Substitutions in a minibinder against a Comamonadaceae ASH domain protein

The target is an abnormal spindle-like microcephaly-associated protein ASH domain-containing protein from Comamonadaceae, represented by this sequence: MRCLLPSFRHCVALSALAVACDAHAQSQTYKLQLPLESDSDVVLQDIVVDAKQTRVTLAVKNTTDESFEACAQPTGSPDAFTLKDLGTGTVLPQLSIGGLSFCNVKMDVVKPGRNKLVKITFPPLPAGATRLQLGEANCQPKPDSDMDYWCFKNIVLPAR

The starting design is an 83-residue helical minibinder: SDEYIREFKVLIRAAVRRIASDPELTLRELSRRVARAVEEAVAGDPELLAALRRLIRHYKFARLFRRVLREEYGRANGIAIRD

The predicted pose of the binder on its target:
């Protein structure tokens, strides 16, 4: 029993605080499972959107029988991720990245049949944003680059 | 480093053209044979050999390597290589 007789004010105050907190803490999760066009082992797993930030989770899979080595570009690197709102042209910078060691520190091994979950944070999306582009170096590789730049060109967020 | 990757792509394409006539090859077997052929081709250049050995394990280079193998095998045989 959450409400008590001589202390009804305690029960009412507690109930009112709980209701108020719920109204302001909303977030939305989009489970996209969108494979990268250039490498289907890289999957945009989900995007979590709230008033404080946007968080992206990539699954970096190894479906081969050989181990590979991977690392993350740290925030501030020219090759860091950006998240672009295609509707307004607003480009959101990478705020943090985790799940892999930084490339200037070491390489992490991804064993056969395993994956690494890479979590990337950005500022909040513009209001009403529904079409996004996520990629390394703002999806603008140097013209003569031979290495793949990960670019998810057409991310659609249903019903914002 | 981009110069190394371009040099390796030239060597990879050349090795695929020599090796890829067998329609029963899997991508794994082609990959192994081509990697060995490229390693042998650069064995006389310690800097290139060290660069190849570092890059072959790198997640993005390994994917580039596999893409080039598929493209050259498909060009040579008119069919997609089996995984």
């Amino acid at each position: 029993m959450r409400c008590l007789l001589p202390s009804f004010r305690h029960c009412v105050a507690l109930s009112a605080l709980a209701v108020a907190c719920d109204a302001h803490a909303q977030s939305q999760t989009y489970k996209l499972q969108l494979p990268l066009e250039s490498d289907s082992d890289v999957v945009l797993q989900d995007i979590v959107v709230d008033a404080k930030q946007t968080r992206v989770t990539l699954a970096v899979k190894n479906t081969t029988d050989e181990s590979f080595e991977a690392c993350a570009q740290p925030t501030g690197s020219p090759d860091a991720f950006t998240l672009k709102d295609l509707g307004t042209g607003t480009v959101l910078p990478q705020l943090s990245i985790g799940g892999l060691s930084f490339c200037n520190v070491k390489m992490d091994v991804v064993k056969p049949g395993r994956n690494k979950l890479v979590k990337i944070t950005f500022p909040p999306l513009p209001a009403g944003a529904t079409r996004l582009q996520l990629g390394e170096a703002n999806c603008q590789p140097k013209p003569d680059s031979d290495m793949d730049y990960w670019c998810f060109k057409n991310i659609v967020l249903p019903a914002r | 480093s981009d110069e190394y990757i371009r040099e390796f792509k030239v060597l990879i394409r050349a090795a695929v053209r020599r090796i890829a006539s067998d329609p029963e090859l899997t991508l794994r077997e082609l990959s192994r044979r081509v990697a060995r052929a490229v390693e042998e081709a650069v064995a006389g250049d310690p800097e290139l050999l060290a660069a190849l050995r570092r890059l072959i394990r790198h997640y993005k280079f390994a994917r580039l390597f596999r893409r080039v193998l598929r493209e050259e095998y498909g060009r040579a045989n008119g069919i997609a290589i089996r995984d």

The site combines acidic loops with a hydrophobic patch formed by target Val42, Val60, Phe68, Ala70 and Trp150. All structures here are computer models, and all effects on binding are predicted from them rather than measured.

In the starting design, which is the first lead, the binder's fourth helix begins at this patch. Binder Tyr59 rests on it, Lys60 reaches target Glu136, and Arg63 pairs with target Asp39 and Asp41. From the binder's first helix, Ile5, Arg6 and Lys9 meet the target loop carrying Asp144, Asp146 and Met147.

Mutant 1. The binder with R28K, R63Y, L64N and R66S is predicted to underperform the current lead by a wide margin. In the lead, binder Arg28 forms a salt bridge with target Asp65, Arg63 pairs with target Asp39 and Asp41, Arg66 lies against target Thr64, and Leu64 grazes target Asp146. The mutant has no reliable modelled position on the target, so its contacts are unknown, and no single substitution can be blamed.

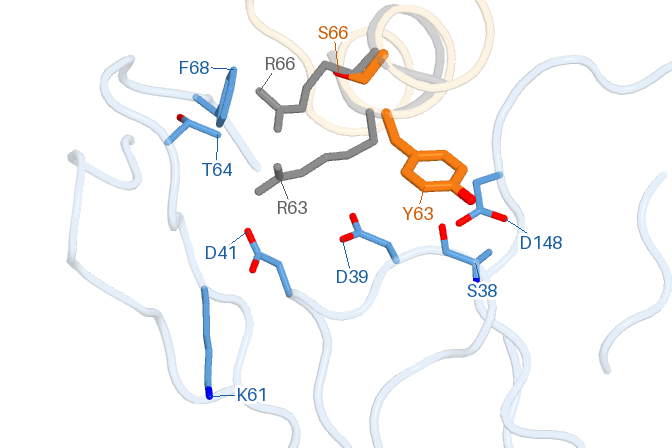
R63Y and R66S are overlaid on the lead's pose near target Asp39, Asp41 and Thr64, with old side chains gray, new ones orange and target residues blue. Each close-up shows one of several predicted models, with close polar atoms joined by dashes; only those that persist from model to model count as bonds in the text.

Mutant 2. Set against the current lead, the K60N mutant is predicted to bind far more weakly. Binder Lys60 forms a salt bridge with target Glu136, hydrogen-bonds to the backbone of Asp148, and lies along Met147 and Trp150. Lysine suits this setting because it carries a positive charge at the end of a long hydrocarbon stem. Short, neutral asparagine probably cannot do the same work, although the mutant's pose is too uncertain to show this.

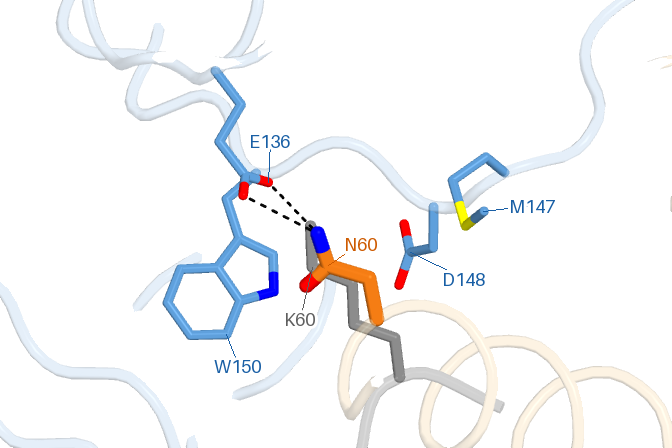
K60N is shown with target Glu136, Met147, Asp148 and Trp150.

Mutant 3. The mutant carrying K60H and I81L may well bind less tightly than the current lead, according to the prediction. Binder Ile81 sits in the terminal loop without a lasting target contact, so suspicion falls on position 60. Histidine is shorter than lysine and mostly uncharged at neutral pH, which likely makes it a poorer partner for target Glu136. No dependable pose is available to check this.

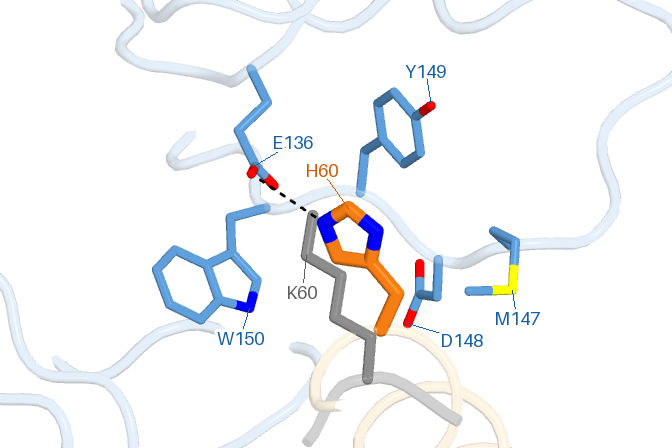
K60H is shown among target Glu136, Asp148, Tyr149 and Trp150.

Mutant 4. When you put I5A, R6N, Y59F and K60E into the binder, predicted affinity falls sharply, and the model finds no convincing placement. These substitutions trim the side chain resting on target Asp146 and Met147, remove the charge paired with Asp144 and Asp146, delete the tyrosine hydroxyl, and put an acid where lysine meets target Glu136. Repulsion between the two glutamates is a plausible cause, but the other changes may contribute.

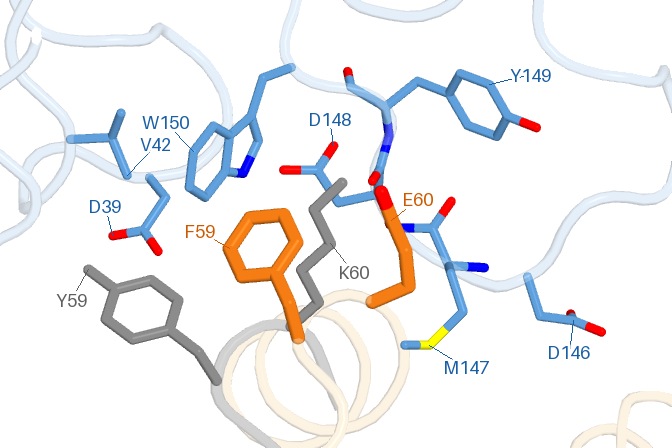
Y59F and K60E are overlaid on the lead's pose near target Val42, Met147, Asp148 and Trp150.

Mutant 5. With R6V, R57Y, A62D and R66M, binding is expected to decrease greatly relative to the current lead. Binder Arg6 and Arg57 normally form salt bridges, the first with target Asp144 and Asp146 and the second with Glu69, while Ala62 and Arg66 touch target Phe68 and Thr64 respectively. The new contacts are unresolved. Removing three arginines and placing a carboxylate beside an aromatic ring may together be too costly on an acidic surface.

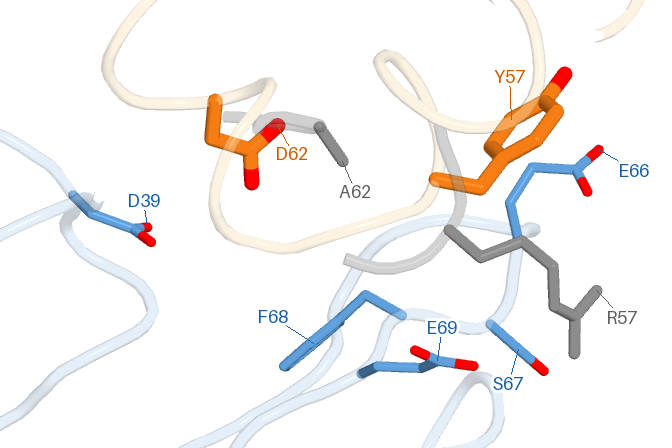
R57Y and A62D are shown with target Asp39, Phe68 and Glu69.

Mutant 6. The binder with K9R, R57N, K60M and R63K is predicted to fall far short of the current lead. Binder positions 9 and 63 keep their positive charge but change shape, while positions 57 and 60 lose the charges that pair with target Glu69 and Glu136. Methionine can imitate lysine's stem but cannot form its salt bridge. That may be part of the loss, though without a trustworthy pose it remains an inference.

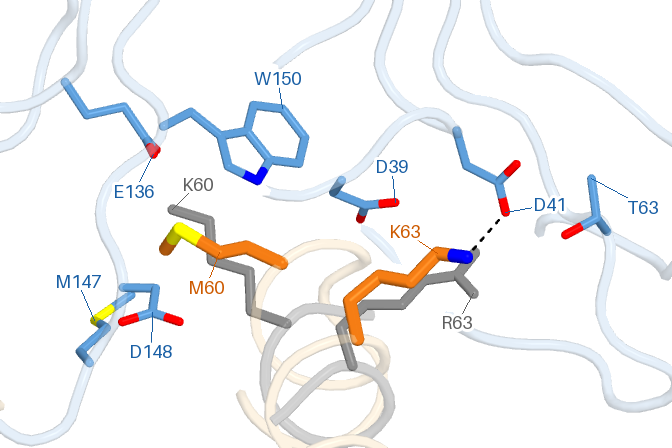
R63K and K60M are shown with target Asp39, Asp41, Glu136 and Trp150.

Mutant 7. Compared with the current lead, the R63H mutant is computed to bind more weakly. Binder Arg63 pairs with target Asp39 and Asp41 and hydrogen-bonds to the backbone of target Lys61. The histidine mutant cannot be placed with confidence. Its short, rigid side chain perhaps gives up those interactions without making useful replacements.

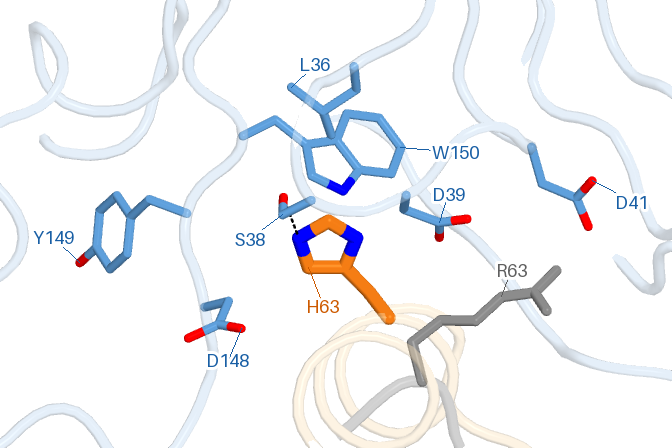
R63H is shown near target Asp39, Asp41 and Trp150.

Mutant 8. Taken as a whole, the mutant with R28Q, F61V, A62T and R63P is expected to bind far less tightly than the current lead, and it settles into no clear pose. It removes the charges facing target Asp65, Asp39 and Asp41, and alters the side chains touching target Met147 and Phe68. Valine and threonine are relatively poor helix formers, and proline lacks a backbone NH, so these consecutive changes may also distort the binder's fourth helix.

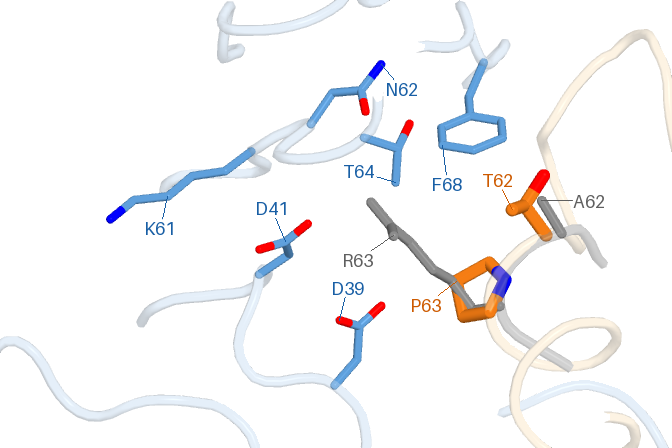
R63P and A62T are overlaid on the lead's pose near target Asp39, Asp41 and Phe68.

Mutant 9. When you introduce K9L and Y59R, predicted affinity falls. Leucine cannot keep the salt bridge between binder Lys9 and target Asp146. At binder position 59, a charged arginine replaces the ring nestled among target Val42, Val60, Phe68, Ala70 and Trp150. The mutant's placement is uncertain, but this hydrophobic patch is probably a poor home for a charge, even with acids nearby.

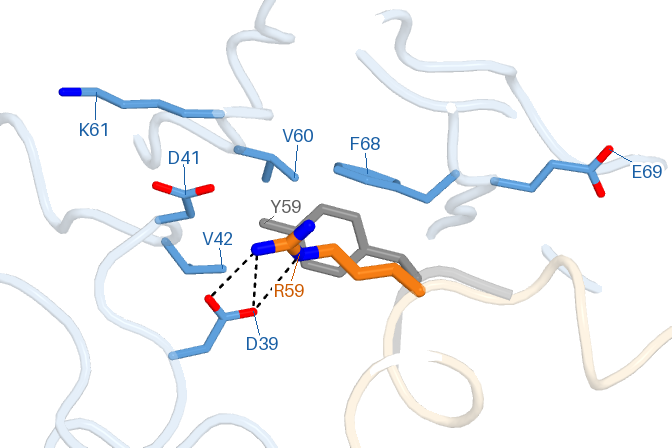
Y59R is shown with target Val42, Val60, Phe68 and Glu69.

Mutant 10. With R63Q, binding is expected to increase relative to the current lead. Binder Gln63 gives up arginine's salt bridges to target Asp39 and Asp41, and instead lies against Asp39 and Trp150, hydrogen-bonding to both. Elsewhere, binder Arg67 gains a salt bridge with target Asp148, while Arg57 loses its packing against target Glu69. Glutamine's flexible amide can both donate and accept hydrogen bonds, and the contrast with histidine suggests that fit matters more here than charge. This mutant becomes the current lead.

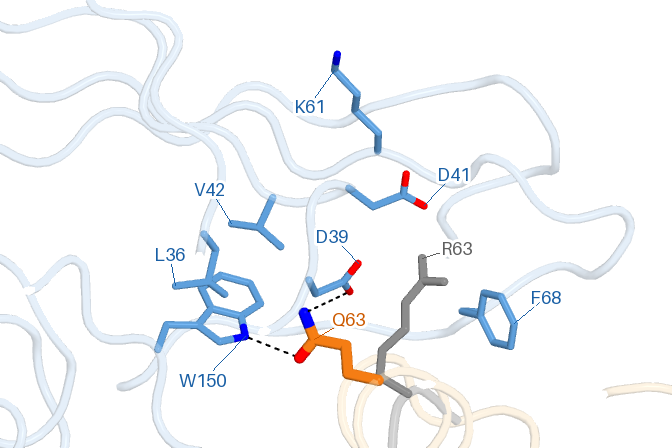
R63Q is shown with target Asp39, Asp41 and Trp150.

Mutant 11. The binder with D2E, Y59L, A62L and L64F is predicted to outbind the current lead. Binder Leu59 keeps tyrosine's contacts with target Phe68, Ala70 and Trp150 and its backbone hydrogen bond to Glu69, but no longer reaches Val42, Val60 or Lys61. Binder Phe64 rests on target Asp146 and Met147, where leucine only brushes Asp146. Binder Leu62 hardly meets target Phe68, and Glu2 has no stable partner. Nearby, binder His58 and Gln63 gain contact with target Met147 and Asp148 respectively, while binder Arg6 and Lys9 lose their salt bridges to Asp146 and Lys60 loses a hydrogen bond to the Asp148 backbone. The added packing may outweigh these losses, though no substitution is tested alone. All four are carried forward.

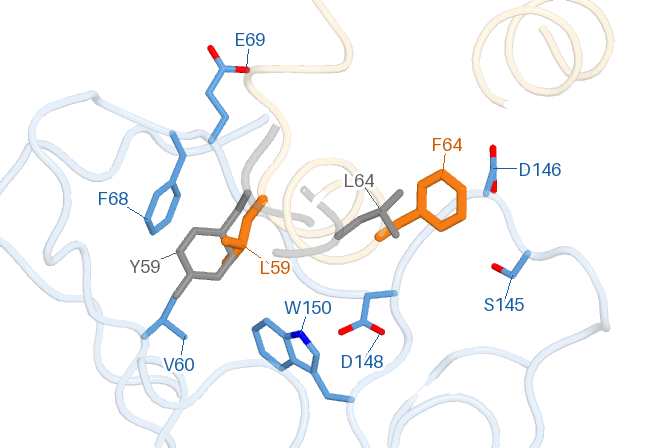
Y59L and L64F are shown with target Phe68, Glu69, Asp146 and Trp150.

Mutant 12. The mutant with I5V and H58S and the current lead are predicted to bind about equally. Binder Val5 touches target Asp146 as isoleucine does. In the loop before the fourth helix, Ser58 only skims target Glu69 and Met107, whereas histidine leans on Met107 and Met147. Binder Phe64 also loses target Met147, but Lys60 regains its hydrogen bond to the backbone of target Asp148, which may compensate. The lead is unchanged.

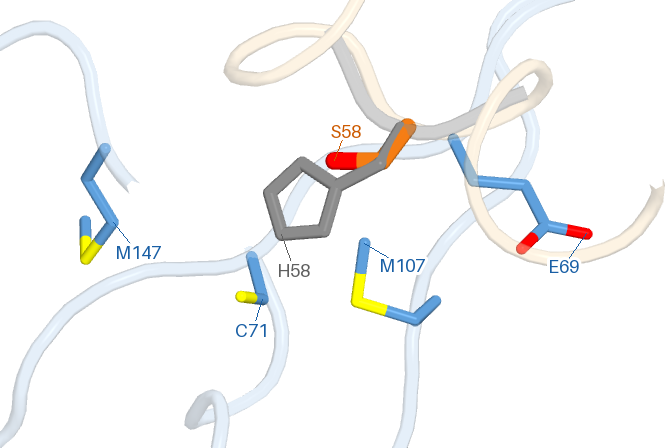
H58S is shown with target Glu69, Met107 and Met147.

Mutant 13. Taken alone, K60S is predicted to leave the binder holding far less tightly than the current lead, with no well-defined pose. Serine is neutral and presumably too short to reach target Glu136 or cover Met147 and Trp150. It could in principle keep the backbone-to-backbone hydrogen bond with target Asp148, so this result, like that of K60N, points to the lysine side chain itself.

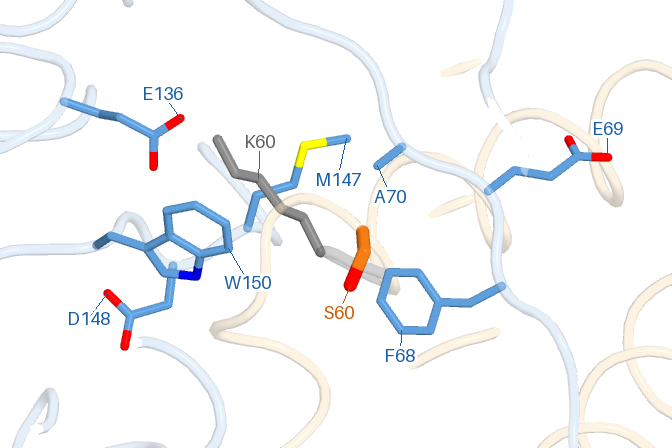
K60S is shown with target Glu136, Met147, Asp148 and Trp150.

Mutant 14. When you put only I5V into the binder, predicted affinity holds. Valine is one carbon smaller than isoleucine and still rests on target Asp146. Binder His58 loses its contact with target Met147 at no evident cost. Position 5 seems to tolerate this small trim, but the substitution is not carried forward.

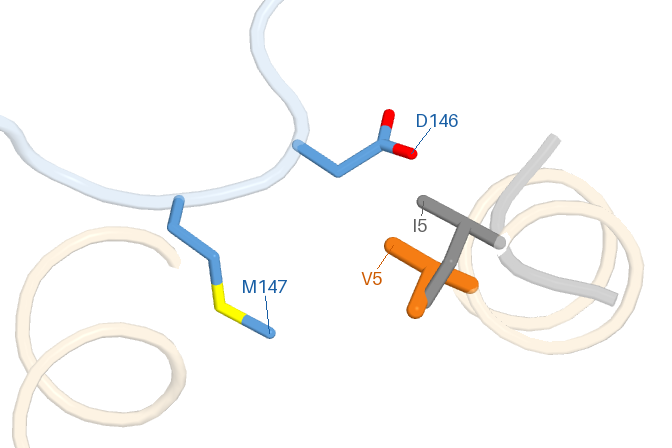
I5V is shown beside target Asp146 and Met147.

Mutant 15. Once R6A, K9L, E40A and K60S are made, binding is expected to decrease steeply relative to the current lead. Binder Arg6 and Glu40 have no persistent target contacts in the lead, while Lys9 touches target Asp146 and hydrogen-bonds to the backbone of Asp144. The mutant's own contacts cannot be read reliably. K60S alone gives a large predicted loss and could account for this one, so we learn little about the other three.

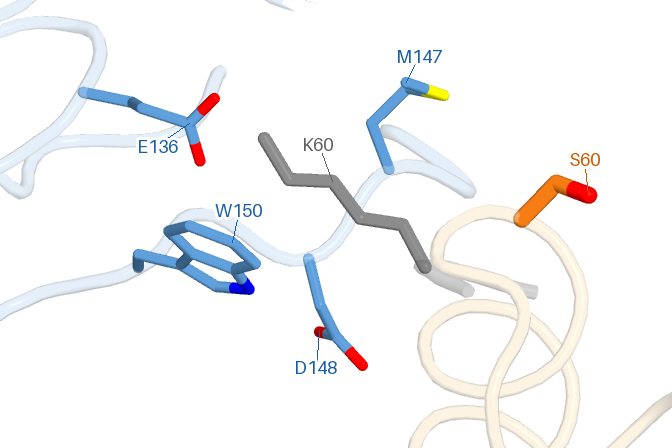
K60S is shown facing target Glu136, Met147, Asp148 and Trp150.

Mutant 16. The binder with R57V and D83R is predicted to outbind the current lead. At the end of the third helix, binder Val57 keeps arginine's packing and backbone hydrogen bond with target Glu69, neither of which requires a charge. At the binder's C terminus, Arg83 replaces an unengaged aspartate, forming a salt bridge with target Asp41 and a hydrogen bond with target Thr63. Binder Lys9 recovers its salt bridge to target Asp146, and Lys60 and Arg67 gain hydrogen bonds to the target backbone at Asp148 and Asp146 respectively. Meanwhile, binder His58, Lys60 and Phe61 lose their packing against target Met147. Reversing a negative charge near an acidic loop is an appealing explanation, but the two substitutions are not tested separately. Both pass into the current lead.

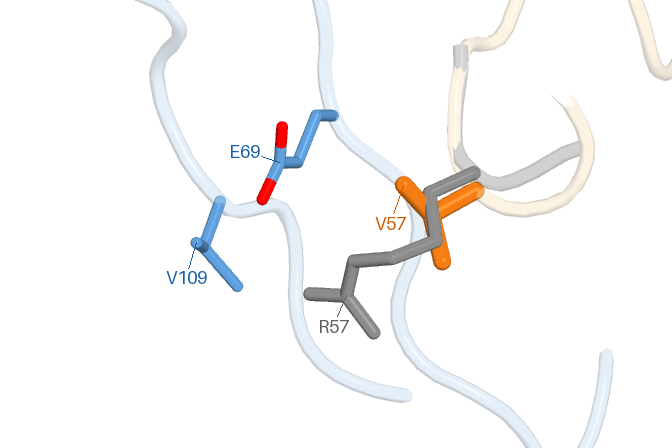
R57V is shown with target Glu69 and Val109.

Mutant 17. Against the current lead, the mutant with E2D, V57M, F61Q and R70K is computed to bind much more weakly, and it lacks a credible pose. In the lead, binder Glu2, Phe61 and Arg70 make only glancing contact with target Asp144, Met147 and Ser38 respectively, and methionine could in principle keep the backbone bond between Val57 and target Glu69. The contacts do not explain so large a loss.

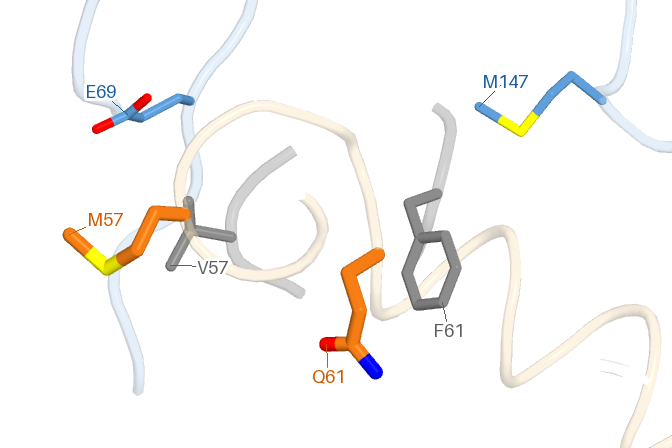
V57M and F61Q are overlaid on the lead's pose beside target Glu69 and Met147.

The best design overall is mutant 16, which is predicted to bind far better than the starting design and has a confidently modelled interface. It carries D2E, R57V, Y59L, A62L, R63Q, L64F and D83R.

Its sequence is: SEEYIREFKVLIRAAVRRIASDPELTLRELSRRVARAVEEAVAGDPELLAALRRLIVHLKFLQFFRRVLREEYGRANGIAIRR

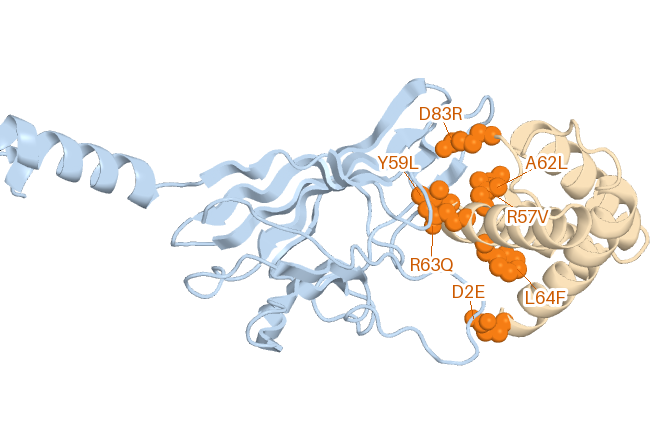
The whole final complex is shown with the target pale blue, the binder pale orange, and the side chains that differ from the start as orange spheres.

The predictions favor an interface centered on the start of the binder's fourth helix. Their clearest preference is lysine at position 60, pairing with target Glu136, hydrogen-bonding to the Asp148 backbone and lying against Trp150. Beside it, they favor a hydrophobic side chain at position 59 to cover target Phe68, Ala70 and Trp150, with leucine sufficient in the final design. The backbones of binder residues 57 and 59 hold target Glu69. At position 63, glutamine is preferred to arginine or histidine, apparently because it links target Asp39 and Trp150.

Around this center, the favored design places Phe64 against target Asp146 and Met147, His58 against Met107, and an aliphatic residue at position 5, where isoleucine and valine perform alike. Positive side chains meet the target's acidic rim: binder Lys9 with Asp146, Arg28 and Arg32 with Asp65, Arg67 with Asp148, and Arg83 with Asp41. The individual worth of these salt bridges is untested.

Above all, the predictions argue against replacing binder Lys60, since every mutant that does so fares worse. More tentatively, because these changes appear only in combinations, they discourage a charge at position 59, an acid at 62, proline at 63, and valine or glutamine in place of Phe61.